Our starting design is an antibody Fv that sits against a largely helical patch of its target, the DsrE protein from Aquificota. Every structure and outcome we discuss comes from comparing computer predictions, with nothing measured.

Here is the target: MAKKKVVSIIKSNPFGWKTFEALRQAVGMALDHQVSVVFMRDGVFALTNWNPNLIGVPSFDKSIEALGMLNARIIVNKECLGDRGITKLKDFGVEIEILSKNEICQIINEAEVVITW

And here is the starting design: VH: QVQLQQSGPRLVRPSQTLSLTCAISGDSVDRNGAYWSWIRQSPSRGLEWLGRTYYADKWNNDYAVSVKSRITVNPDTSRNQFTLQLNSVTPEDTALYYCARSEITMGSPYGWLFDYWGQGTLVTVSS VL: QSALTQPASVSGSPGQSITISCTGTSSDVMKSDDVNWYQQHPDKAPKVLLYEVSKRASGVSSRFSGSKSGNTASLTISGLQAEDQADYHCSSKLSRKDVVFGGGTKLTVL

Structure prediction before any mutation:
Amino acid sequence: MAKKKVVSIIKSNPFGWKTFEALRQAVGMALDHQVSVVFMRDGVFALTNWNPNLIGVPSFDKSIEALGMLNARIIVNKECLGDRGITKLKDFGVEIEILSKNEICQIINEAEVVITW
Amino acid sequence: QVQLQQSGPRLVRPSQTLSLTCAISGDSVDRNGAYWSWIRQSPSRGLEWLGRTYYADKWNNDYAVSVKSRITVNPDTSRNQFTLQLNSVTPEDTALYYCARSEITMGSPYGWLFDYWGQGTLVTVSS
Amino acid sequence: QSALTQPASVSGSPGQSITISCTGTSSDVMKSDDVNWYQQHPDKAPKVLLYEVSKRASGVSSRFSGSKSGNTASLTISGLQAEDQADYHCSSKLSRKDVVFGGGTKLTVL
Repeated sequence: MAKKKVVSIIKSNPFGWKTFEALRQAVGMALDHQVSVVFMRDGVFALTNWNPNLIGVPSFDKSIEALGMLNARIIVNKECLGDRGITKLKDFGVEIEILSKNEICQIINEAEVVITW
Repeated sequence: QVQLQQSGPRLVRPSQTLSLTCAISGDSVDRNGAYWSWIRQSPSRGLEWLGRTYYADKWNNDYAVSVKSRITVNPDTSRNQFTLQLNSVTPEDTALYYCARSEITMGSPYGWLFDYWGQGTLVTVSS
Repeated sequence: QSALTQPASVSGSPGQSITISCTGTSSDVMKSDDVNWYQQHPDKAPKVLLYEVSKRASGVSSRFSGSKSGNTASLTISGLQAEDQADYHCSSKLSRKDVVFGGGTKLTVL
């Protein structure tokens, strides 16, 4: 099976089920493909220190740790963080890359599959 | 139907290198999401995880702090196996050595559940 | 040095229930539900009993149950049987790149 470059873009805020489902799908894809998960717009709030269980959403910790174990890239847009006044991310124990809009555009342009959430 | 078959010398002299091999059937050493570990067991220390190798975009290794300076775990895709090398052994390295698999799943995303084990190899470090 | 503490031994009579504890000794361990239990009969490799605190491996009797409160996980065996006589090991993630086992517990069935 040919390994593909997949980019999953999470733009939706994390206060519904989209973020959890996007992360779960990304883990499944990372078993067979080179996966990058990109948080932008209101999606960046998923990486802040808050408790999803308070609104009935499962924690993202397991999926994010699994992505790190599968050597998937976890990327957040620098400008989106700045625009929202976010200066500190939750420590998930994995590398999170803070990249500019231009760097992210390059990653998207190189992708074979792009999925948005 | 995954089976892990161990081989290697059972007696090693102090200061030499302990070398063991684990042959895999029913799975592939380079499968994404699979992790290939060496674990040892002794009366004084119980079960002790030593290190692992795995393929995730590239070959990766993680080693326990207690042995990190002396250990190497290498895959061999052509023979579908992986090896342990533990340098500069002392009698404190005398133990029953196991190879073991773990994997990432939706229900166990940590990769630390050892679901298949080799038969074990008792290695004695003695003059 | 062991980050997980288990009693060295426990015993029980057939039909009784017994509990084996596994306690984290530092703030770095038992922070998640990555807690696994293994059963090991003499001269055999360990085999999975429970994972993620309380989930049973395929083919494991419902007599085996697990729980966790704070930094202590517990394995409970109800309806104790002679074949339950074995060593029991817990494990937990120490970090993304490291795992630790408890010292093991020898269960004797009287």

Binder residues carry H: or L: for the heavy or light chain, and target residues have no prefix. Numbering runs sequentially along each chain.

In the middle of the site, H:Ile104 rests on Ala66, Met69 and Leu70, while H:Tyr35 lies against Met69 and hydrogen bonds to its backbone. Salt bridges surround these contacts: H:Asp57 pairs with Lys3, L:Asp33 and L:Glu52 with Lys62, and L:Lys93 with Glu65. We compare each variant with the best design so far, which we call the parent.

## Proline at H:111

We begin in CDR-H3 with H:Gly111→Pro, and the modelled interface improves greatly. Glycine has no lasting contact with the target, whereas the proline ring settles against Met69. H:Arg52 and H:Tyr54 also close in on that methionine, and H:Asp57 gains a hydrogen bond to Asn71, although H:Tyr110 leaves Glu65.

Proline offers a nonpolar surface and restricts the backbone, so it may both cover Met69 and steady the loop in a useful shape. This variant becomes the parent.

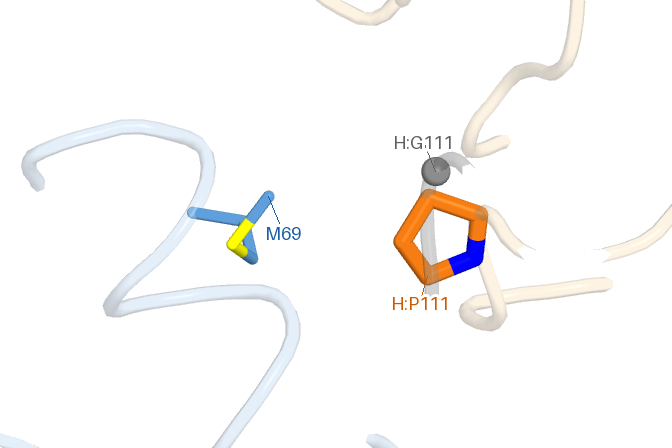
H:Gly111→Pro beside Met69, with the old residue in gray, the new one in orange and the target in blue. Throughout, dashed lines are the polar contacts of just the one model drawn; some don't hold up in repeat predictions, and the text doesn't count them.

## Alanine at L:29

In CDR-L1, L:Val29→Ala leaves the prediction essentially unchanged. Neither residue holds on to the target, which probably explains why trimming the side chain matters so little, even though H:Arg52 slips off Met69. We keep the parent.

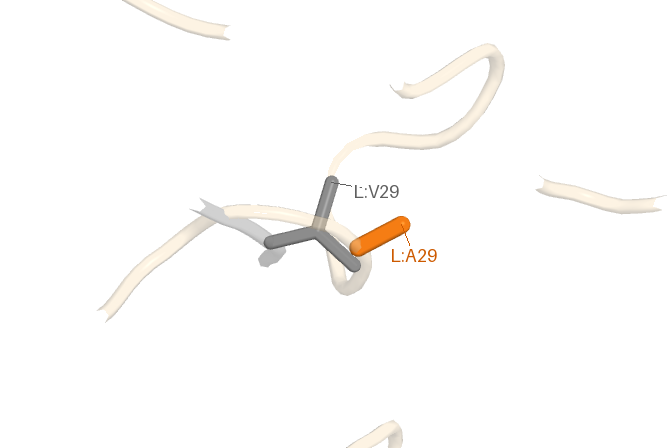
L:Val29→Ala, with no target residue near enough to be drawn.

## Tyrosine at L:96

L:Arg96→Tyr, in CDR-L3, is predicted to be tolerated, with no clear gain. The parent's arginine lies against Glu65 and Gly93 and hydrogen bonds to the Gly93 backbone. Tyrosine does all of that and spreads onto Met69 and Val94 as well. The contacts do not tell us why this wider footprint earns nothing, and the edit is set aside.

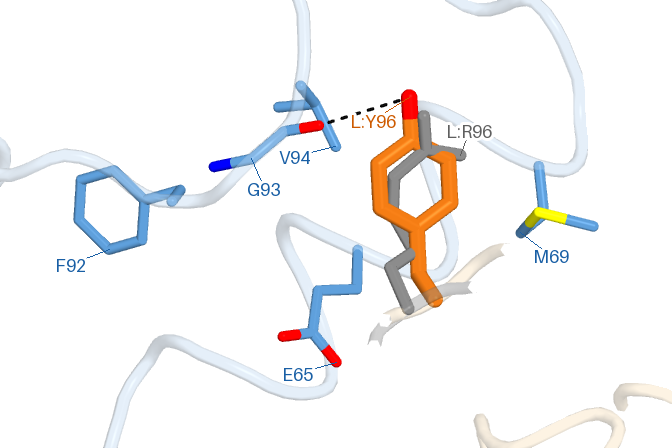
L:Arg96→Tyr among Glu65, Met69, Phe92, Gly93 and Val94.

## Arginine at H:35

With H:Tyr35→Arg in CDR-H1, the modelled interface deteriorates severely. Tyrosine lies against Met69 and bonds to its backbone, but the arginine variant cannot be placed reliably, so we have no new contacts to inspect. One plausible reading is that a charged group is costly to bury beside the nonpolar Met69 and Leu70. The parent stays.

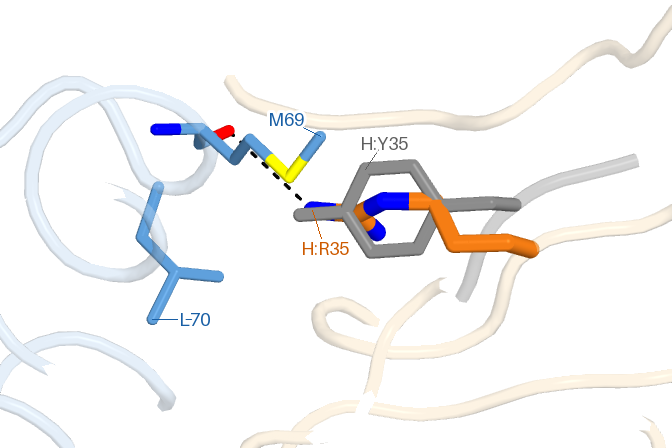
H:Tyr35→Arg next to Met69 and Leu70.

## Leucine at H:106

Back in CDR-H3, H:Met106→Leu comes out behind in the prediction. Methionine spans Arg24 and Gly28, a helical turn apart, while leucine reaches only Gly28. H:Tyr110 picks up packing and a hydrogen bond with Glu65, but that does not make up the difference. Both side chains are hydrophobic, so the reach and flexibility of methionine may be what counts. We keep it.

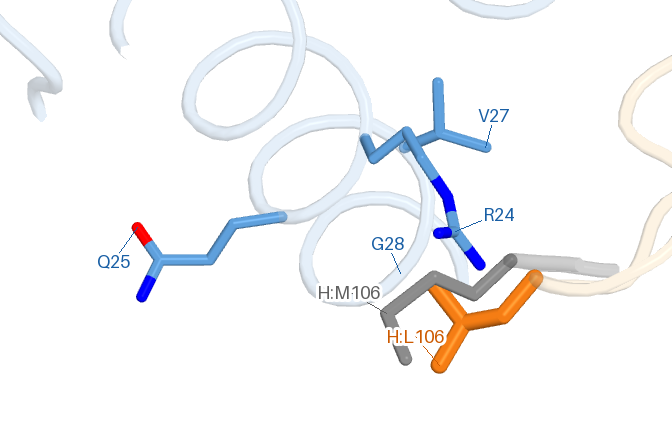
H:Met106→Leu alongside Arg24, Gln25, Val27 and Gly28.

## Isoleucine at H:107

One residue along, H:Gly107→Ile comes out level with the parent. Glycine only grazes Arg24, and isoleucine finds no stable partner, so the added bulk appears to go unused. Elsewhere, L:Arg96 gains a hydrogen bond to the Phe92 backbone, while H:Asn32 loses its packing against Leu31 and H:Arg52 leaves Met69. The edit is not carried forward.

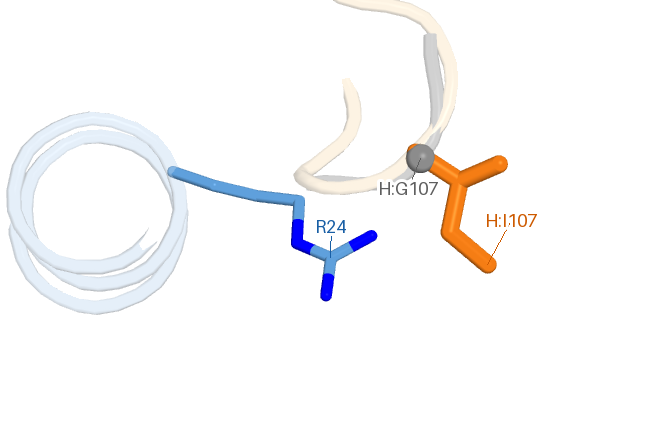
H:Gly107→Ile near Arg24.

## Glutamate at H:32

H:Asn32→Glu, in CDR-H1, is predicted to be damaging. Asparagine sits against Leu31 and hydrogen bonds to its backbone. Glutamate gives that up for a salt bridge with Lys3, and both H:Arg52 and H:Tyr54 come away from Met69. Perhaps the pull toward Lys3 shifts the heavy chain enough to loosen the central packing, at a cost the new ion pair cannot repay. Asparagine stays.

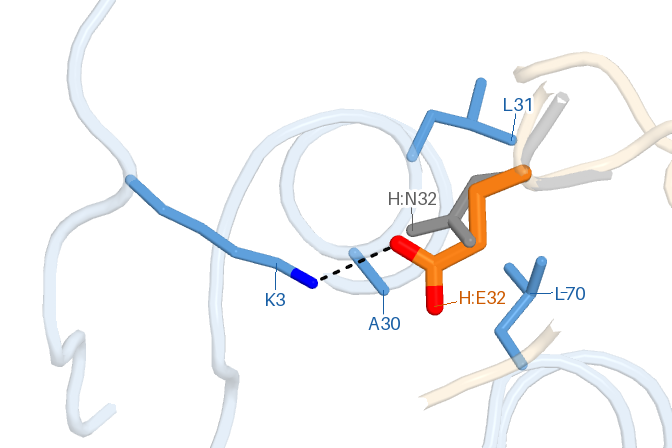
H:Asn32→Glu with Lys3, Ala30, Leu31 and Leu70.

## Glutamate at H:109

The prediction hardly moves for H:Pro109→Glu in CDR-H3. Proline touches Lys62, and glutamate keeps that contact, extends to Val27 and Ser63, and hydrogen bonds to the serine. H:Asn32 gains a bond to the Ala30 backbone but stops leaning on Leu31. Meanwhile H:Met106 loses Arg24, and the salt bridge from L:Asp33 to Lys62 breaks. Gains and losses seem to cancel, and the parent stands.

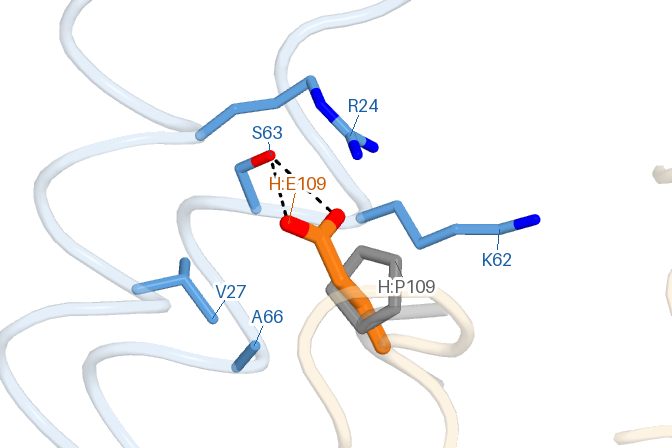
H:Pro109→Glu amid Arg24, Val27, Lys62, Ser63 and Ala66.

## Isoleucine at H:54

Turning to CDR-H2, we have H:Tyr54→Ile, and the modelled interface deteriorates. Tyrosine rests on Met69, which isoleucine scarcely reaches. The neighbours suffer too: H:Arg52 leaves Met69, H:Tyr35 loses its bond to the Met69 backbone, and H:Asp57 loses its bond to Asn71. Aromatic rings often pair well with methionine, and this one may also brace the residues around it. We retain the tyrosine.

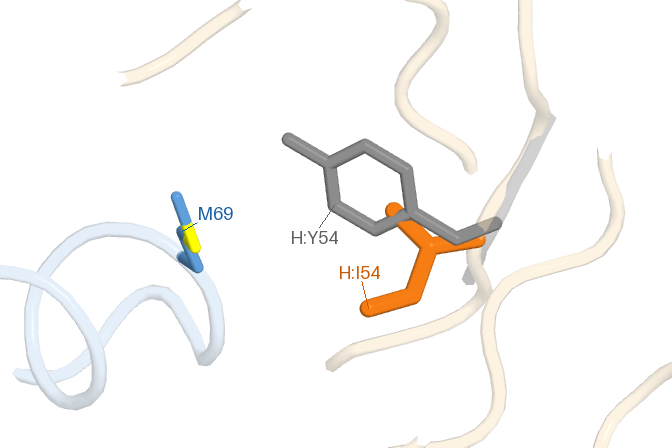
H:Tyr54→Ile facing Met69.

## Valine at H:56

In the same loop, H:Ala56→Val is predicted to be neutral. Alanine touches Leu70, and its backbone hydrogen bonds to Asn71. Valine lies against both residues but lacks that bond. Further away, H:Tyr110 gains contact with Lys62 and a hydrogen bond to Glu65, while Met69 loses its bond with H:Tyr35 and its packing with H:Arg52 and H:Tyr54. The larger side chain seems only to redistribute contacts, and alanine remains.

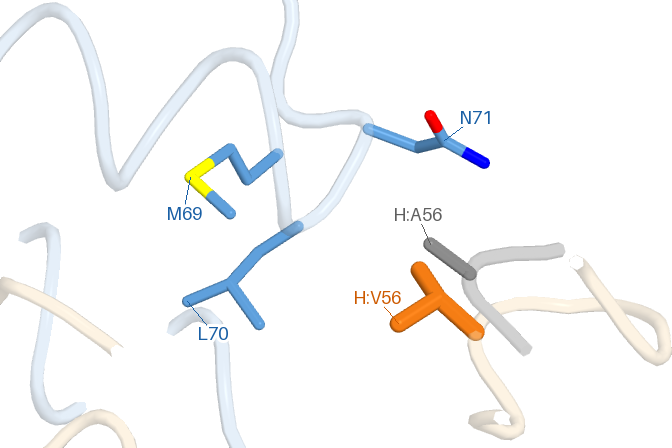
H:Ala56→Val beside Met69, Leu70 and Asn71.

## Proline at H:104

H:Ile104→Pro, in CDR-H3, comes out far behind in the prediction. Isoleucine covers the nonpolar patch formed by Ala66, Met69 and Leu70. With proline, no trustworthy arrangement of the complex emerges. We can only infer the cause: the ring is probably too short to fill the same space, and it may force the loop into an unsuitable shape. The edit is dropped.

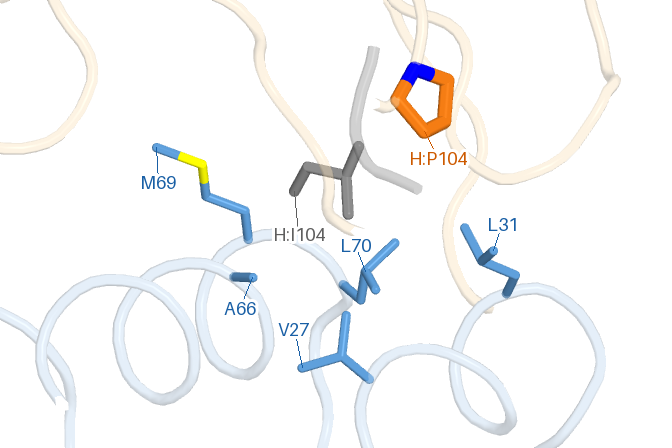
H:Ile104→Pro with Val27, Leu31, Ala66, Met69 and Leu70.

## Tyrosine at H:32

We return to CDR-H1 for H:Asn32→Tyr, and the modelled interface holds steady. Where asparagine has packing and a backbone hydrogen bond at Leu31, tyrosine has the same kinds of contact at Leu70, which looks like an even trade. H:Arg52 leaves Met69, as it does in the glutamate variant, but here H:Tyr54 stays in place. That may be what separates the two outcomes. The parent is unchanged.

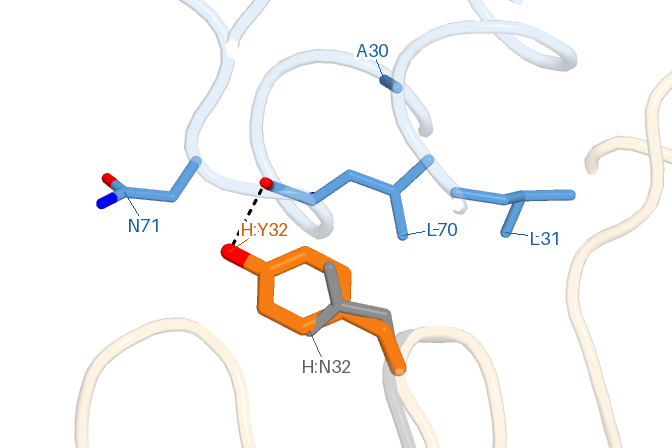
H:Asn32→Tyr near Ala30, Leu31, Leu70 and Asn71.

## Isoleucine at L:96

L:Arg96→Ile, in CDR-L3, is predicted to be advantageous. Isoleucine keeps the contacts with Glu65 and Gly93 and adds Met69. It gives up the hydrogen bond to the Gly93 backbone, and H:Pro111 loses touch with Met69.

Recall that tyrosine here also removes the charge and reaches Met69, without benefit, so those changes alone cannot be the explanation. A compact aliphatic side chain may simply fit better, though the contacts do not settle it. This variant becomes the parent.

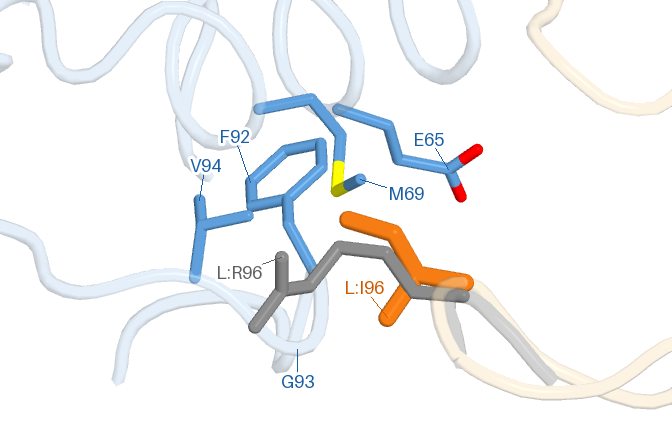
L:Arg96→Ile among Glu65, Met69, Phe92, Gly93 and Val94.

## Leucine at H:35

In CDR-H1, H:Tyr35→Leu comes out ahead in the prediction. Tyrosine lies against Met69 and bonds to its backbone, whereas leucine merely brushes it. The new contacts appear elsewhere: H:Pro111 returns to Met69, and H:Tyr110 and L:Glu52 settle against Lys62. A smaller side chain may let neighbouring loops seat more closely, without the charge that arginine brings to this position. We carry the edit forward.

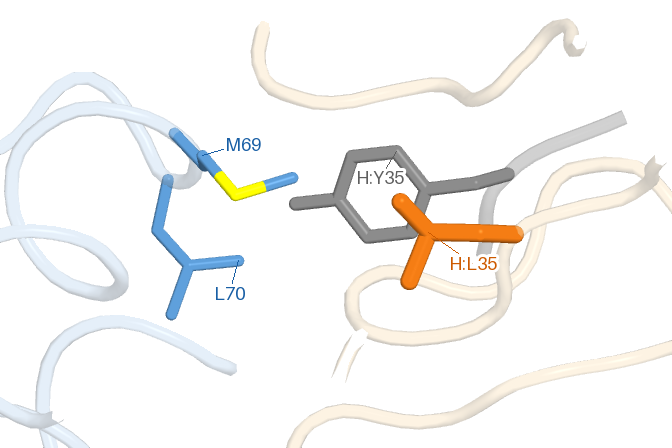
H:Tyr35→Leu next to Met69 and Leu70.

## The resulting design

The best design of the series combines H:Gly111→Pro, L:Arg96→Ile and H:Tyr35→Leu. It comes out far ahead of the start in the prediction, and its interface is modelled with confidence.

Here is its sequence: VH: QVQLQQSGPRLVRPSQTLSLTCAISGDSVDRNGALWSWIRQSPSRGLEWLGRTYYADKWNNDYAVSVKSRITVNPDTSRNQFTLQLNSVTPEDTALYYCARSEITMGSPYPWLFDYWGQGTLVTVSS VL: QSALTQPASVSGSPGQSITISCTGTSSDVMKSDDVNWYQQHPDKAPKVLLYEVSKRASGVSSRFSGSKSGNTASLTISGLQAEDQADYHCSSKLSIKDVVFGGGTKLTVL

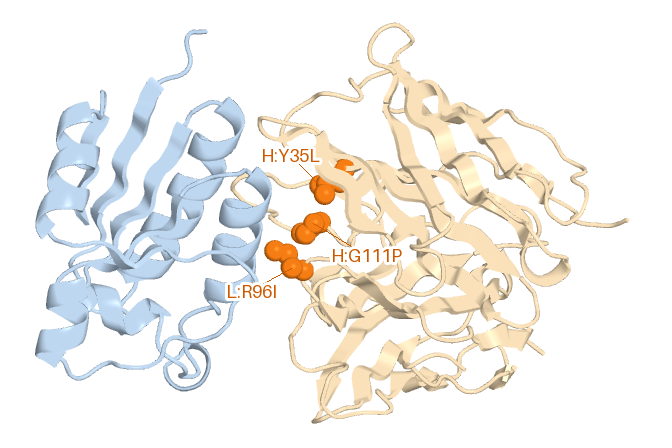
The whole final complex, with the target in pale blue, the binder in pale orange and the side chains that differ from the start as orange spheres.

So what does this target want from a binder? Above all, the predictions favor a well-fitted, largely nonpolar surround for Met69: isoleucine at H:104, proline at H:111, an aromatic ring at H:54 and a compact aliphatic residue at L:96. At nearby H:35 they prefer leucine to tyrosine, even at the price of a hydrogen bond. At H:106 they favor a long, flexible methionine that spans Arg24 and Gly28.

The favored design also keeps a polar rim. H:Asn32 bonds to the Leu31 backbone, H:Asp57 pairs with Lys3, L:Lys93 with Glu65, and L:Glu52 and now L:Asp34 with Lys62, although no variant tests those charged binder residues directly.

The predictions argue against arginine at H:35, glutamate at H:32, proline at H:104, and shorter, branched side chains at H:54 or H:106. Extra bulk at H:56 or H:107 brings no predicted gain. On this surface, an added contact has to be weighed against what it does to the packing around Met69.